# Nanobody variants against an Acidobacteriota copper-binding protein

The target is a copper-binding protein from Acidobacteriota, possibly a single domain of it.

Target sequence: MTRRACATVLLVALALTGISGHEKFKIVGSIVTVHATQLDVKAVDGATYEIDMNETMQVMQGLKKLPQSVLRPGLQVTVDALGHDMFDLEAVLVTLQQK

Starting nanobody, numbered sequentially along the chain: QVQLVESGGGLVQAGGSLRLSCAASGYTISDYSMGWFRQAPGKEREGVAAMHYNGGGALYADSVKGRFTISRDKGKNTVYLQMDSLKPEDTATYYCAAGLRPSGRGRYDQWGQGTQVTVSS

All structures and binding effects described here are computational predictions, not measurements.

## A58→W

The CDR2 mutation A58→W is predicted to be neutral, and the starting design remains the running best. The alanine only grazes target A47, and the much larger tryptophan merely brushes G46, A47 and T48. Elsewhere, binder Y53 gains a hydrogen bond to target D40, while binder G57 loses its backbone bond with target T48.

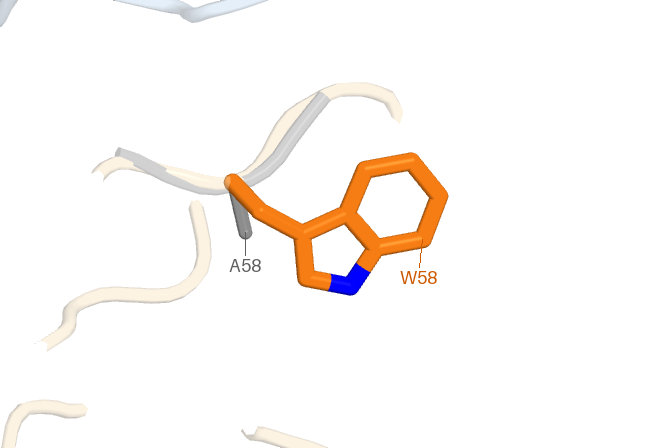
Close-up of A58→W, with the old side chain gray and the new one orange; target residues, blue in other close-ups, are too distant to be drawn. Here and below, any dashes link polar atoms that lie close in one sampled model; the description keeps to bonds found in a majority of the models.

## S33→A/L59→F

The variant S33→A/L59→F underperforms in silico and is dropped. In CDR1, S33 hydrogen-bonds to target E50, while L59 in CDR2 rests against target Y49, M86 and F87. The variant cannot be placed reliably on the target. Alanine lacks the hydroxyl, and phenylalanine may be too bulky for the hydrophobic patch, but the two effects cannot be separated.

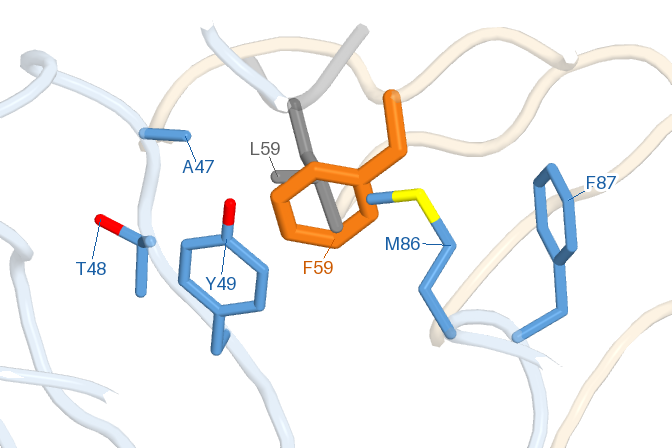
L59→F with target A47, T48, Y49, M86 and F87.

## L59→D/R107→Y

Combining L59→D with R107→Y is expected to hurt, so neither is kept. R107, in CDR3, forms a salt bridge with target E50, lies against E50 and F87, and hydrogen-bonds to their backbones. No dependable binding mode emerges for the variant. Either the lost positive charge or a carboxylate facing the hydrophobic patch could be responsible.

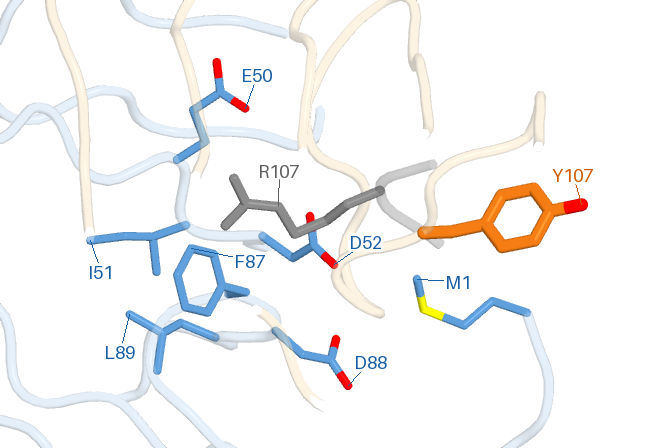
R107→Y laid onto the earlier design's pose, with target residues including E50, D52 and F87.

## R107→V

On its own, R107→V is predicted to be deleterious and is rejected. The position of the binder becomes uncertain. A short, nonpolar valine can neither pair with target E50 nor donate side-chain hydrogen bonds, which suggests that the arginine helps anchor CDR3.

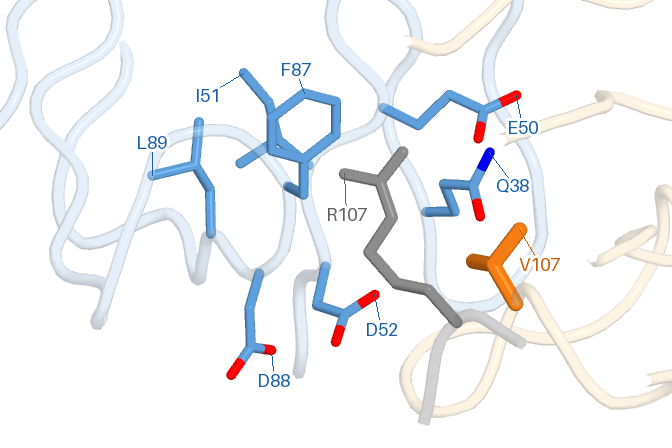
R107→V with target residues including Q38, E50, D52 and F87.

## R107→D

With R107→D, the modelled interaction gets weaker, and the arginine stays. Again the complex is poorly defined. Aspartate brings a negative charge toward acidic target E50, but since uncharged valine also falls behind, losing the arginine's reach and charge may be explanation enough.

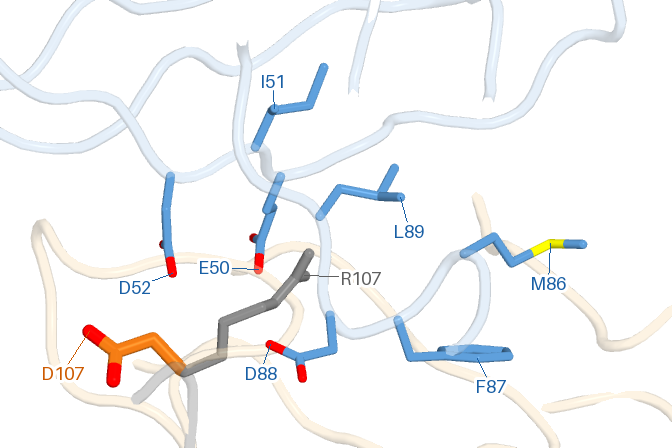
R107→D laid onto the earlier design's pose, with target residues including E50, D52 and D88.

## H52→Y

The CDR2 mutation H52→Y comes out ahead in the prediction and becomes the running best. The histidine hydrogen-bonds to target D40 and sits against D40, T48 and E50. Tyrosine preserves these interactions and also reaches target V32. Its longer aromatic side chain probably covers this strand surface more fully, although binder G57 loses its backbone bond with target T48.

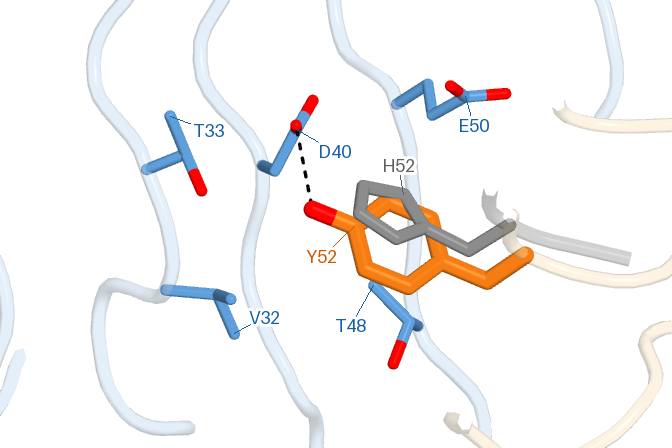
H52→Y with target V32, T33, D40, T48 and E50.

## G56→Y

G56→Y is predicted to be strongly deleterious and is not retained. This CDR2 glycine makes only glancing contact with target T48, yet the variant has no credible placement. The contacts do not explain the loss; the loop may need glycine's backbone freedom or lack room for a ring.

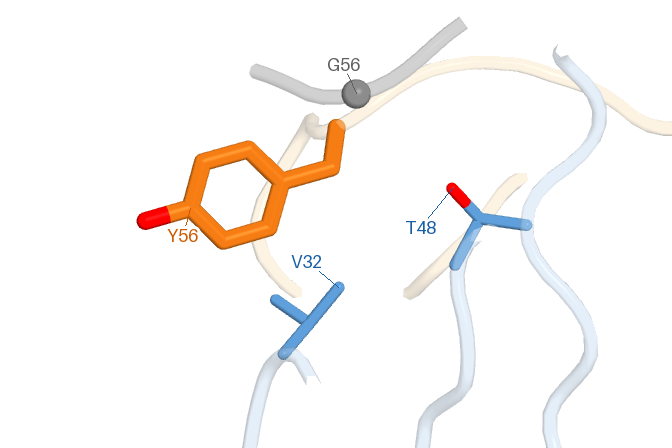
G56→Y with target V32 and T48.

## S103→D

In CDR3, S103→D makes no appreciable difference in silico, leaving the running best unchanged. The serine hydrogen-bonds through its backbone to target T37, whereas the aspartate has no persistent target contact. That bond appears dispensable.

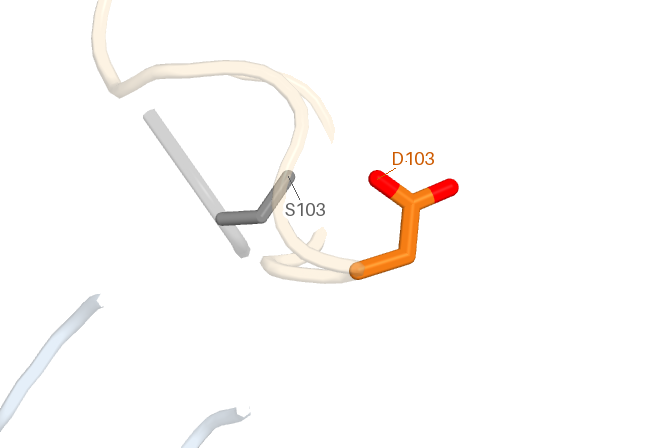
S103→D, with the old binder laid onto the new pose and no target residue near enough to be drawn.

## N54→L/G57→S

The CDR2 pair N54→L/G57→S is predicted to be beneficial, and both mutations join the running best. N54 skims target V32, and leucine similarly skims V32 and T33. At binder position 57, glycine's backbone bond with target G46 gives way to a hydrogen bond from serine to T48. A small polar residue plausibly suits this threonine, but neither mutation is tested alone.

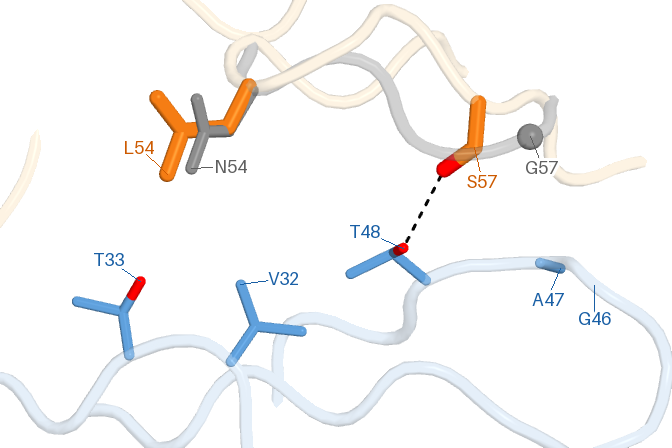
N54→L/G57→S with target V32, T33, G46, A47 and T48.

## Y52→E/Y108→F

Y52→E/Y108→F falls far behind in the prediction and is discarded. In the running best, Y52 lies across target V32, D40, T48 and E50 and hydrogen-bonds to both T33 and D40, while Y108 in CDR3 hardly meets target E50. The variant has no trustworthy pose. Replacing the ring with a carboxylate near acidic residues is the likelier cause, though Y108→F may contribute.

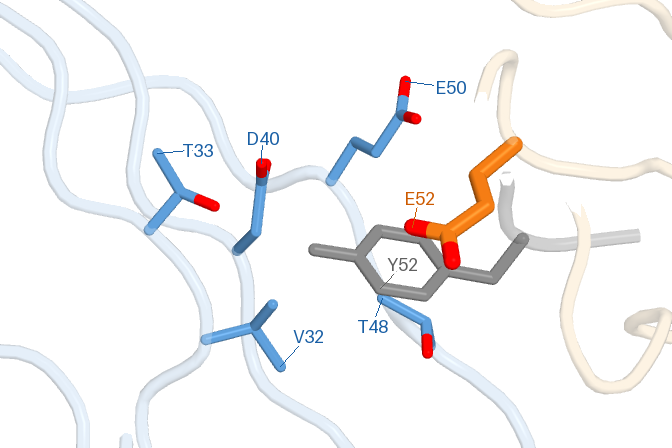
Y52→E with target V32, T33, D40, T48 and E50.

## Y52→R/Y53→L

For Y52→R/Y53→L, the modelled interaction gets much weaker, and the running best stands. The neighbouring CDR2 residue Y53 has only marginal contact with target T33, H35 and D40 beforehand, and the variant's placement is unresolved. Arginine might be expected to suit target D40 and E50, but its charge does not make up for removing both aromatic rings.

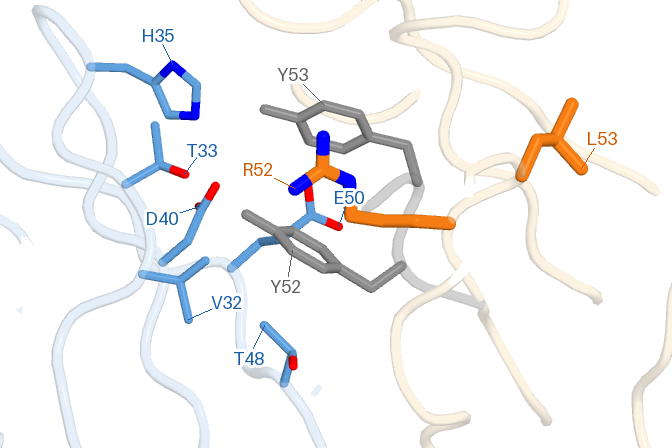
Y52→R/Y53→L laid onto the earlier design's pose, with target residues including H35, D40 and E50.

## Y53→G/S57→D

Y53→G/S57→D is expected to hurt and is set aside. Aspartate keeps the hydrogen bond to target T48 and adds packing and a salt bridge with target K42, while glycine gives up the light contacts of binder Y53. The contacts alone do not account for the decline. Glycine may loosen CDR2, or the aspartate may be costly to desolvate.

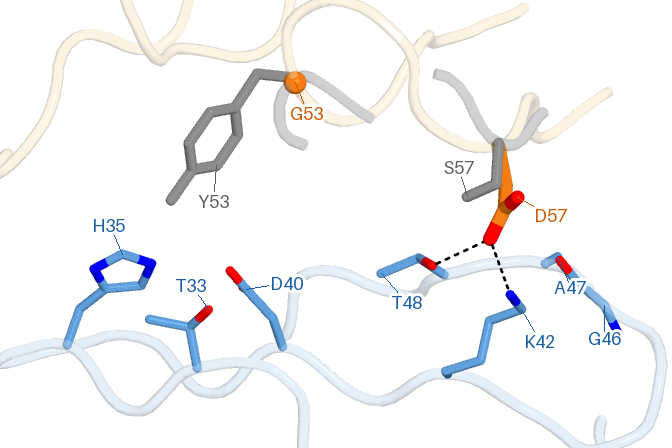
Y53→G/S57→D with target residues including H35, D40, K42 and T48.

## Y52→H

The reversion Y52→H underperforms the running best in silico, so tyrosine is retained. Histidine still hydrogen-bonds to target D40 and rests on T48 and E50, but loses the bond to target T33 and the packing against V32 and D40. This supports the idea that tyrosine's extra reach matters.

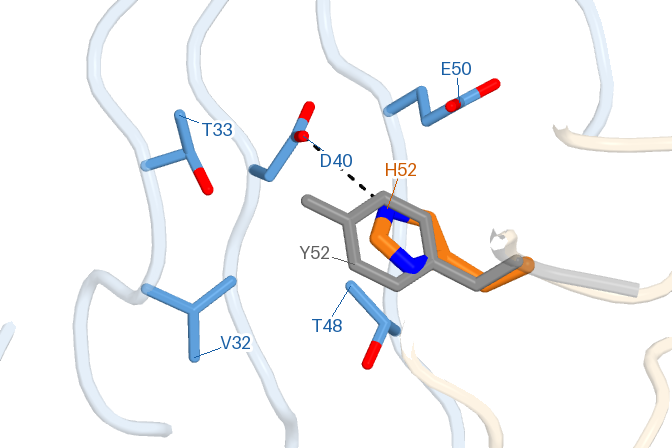
Y52→H with target V32, T33, D40, T48 and E50.

## Y52→L

A large predicted loss follows Y52→L, which is also left out. No reliable complex is obtained. Leucine offers neither a flat ring nor a polar group for target D40. Histidine has both and loses less, suggesting that hydrophobicity alone is insufficient here.

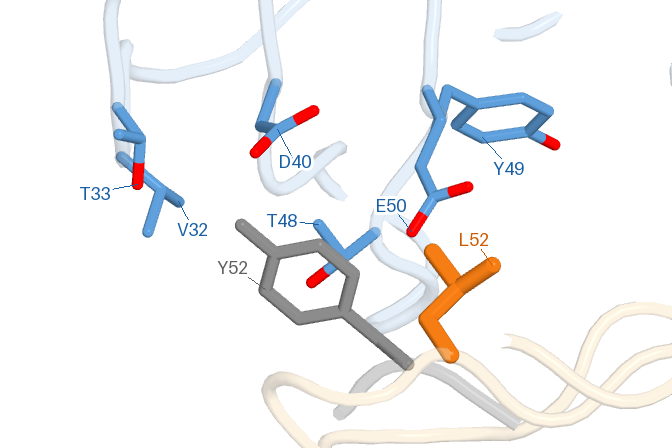
Y52→L with target residues including V32, D40, T48 and E50.

## S33→T/A58→L

S33→T/A58→L outperforms the running best in silico and replaces it. Threonine keeps the serine's hydrogen bond to target E50 and now also packs against that residue, presumably through its added methyl group. Leucine, like the alanine before it, only grazes target A47. The contacts point toward the threonine, but no variant isolates its contribution.

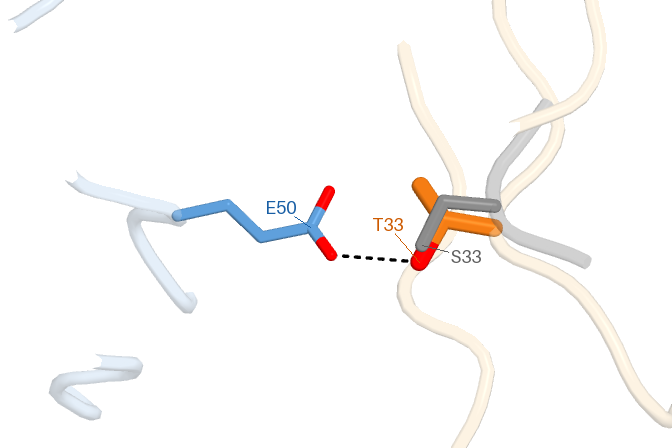
S33→T with target E50.

## G104→H/G106→K

The CDR3 variant G104→H/G106→K is predicted to be neutral and is not carried forward. The backbones of G104 and G106 hydrogen-bond to target T37 and Q38, respectively. Histidine only brushes T37, and lysine finds no lasting partner. Meanwhile, binder R107 regains packing on target E50 and bonds to the backbones of E50 and F87, which may offset the losses.

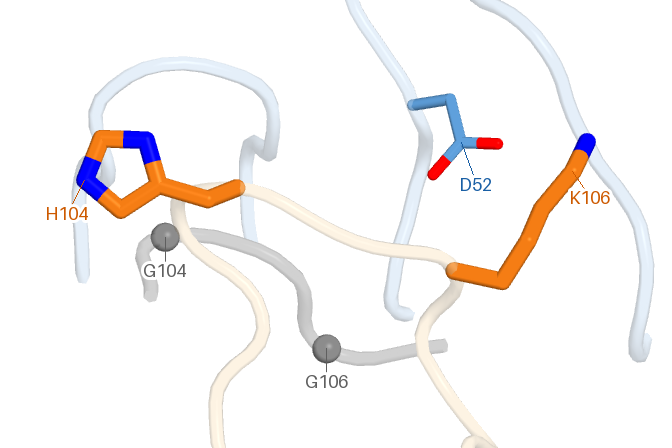
G104→H/G106→K, with the old binder laid onto the new pose and target D52 drawn.

## Final design and target preferences

The best design overall carries S33→T/H52→Y/N54→L/G57→S/A58→L. It comes out far ahead of the starting nanobody in the prediction, with moderate confidence in the modelled interface.

Final sequence: QVQLVESGGGLVQAGGSLRLSCAASGYTISDYTMGWFRQAPGKEREGVAAMYYLGGSLLYADSVKGRFTISRDKGKNTVYLQMDSLKPEDTATYYCAAGLRPSGRGRYDQWGQGTQVTVSS

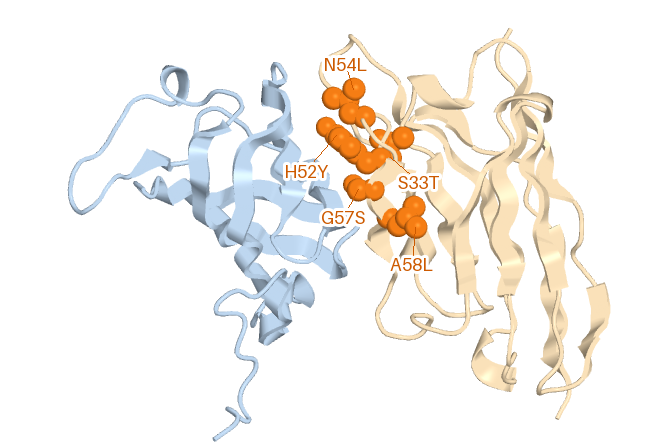
The whole final complex, with the target pale blue, the binder pale orange and side chains that differ from the start as orange spheres.

On the target's strand surface, the predictions favor an aromatic residue with a polar tip at binder position 52. Tyrosine does best among those tried, covering target V32, D40, T48 and E50 and hydrogen-bonding to T33 and D40. Small hydroxyl-bearing residues appear to suit the flanking sites, with binder T33 meeting target E50 and binder S57 meeting target T48, although each arrives alongside another mutation.

Around target F87, the model places hydrophobic side chains: binder L59, which also contacts target A47, Y49 and M86, together with binder F37 and A50. Nearby acidic residues are met by arginines. In the final model, binder R101 pairs with target E50 and rests on H35, while R107 pairs with target D52. Backbone hydrogen bonds from binder G47, G104 and G106 to target D85, T37 and Q38 complete the interface, though the CDR3 bonds seem replaceable.

The predictions argue against replacing binder R107 or Y52 and against a bulky ring at G56. Changes to binder L59 and Y53 also warrant caution, though they are tested only in pairs. Adding tryptophan at binder position 58, or charge at 103 or 106, brings no predicted gain in the variants tried.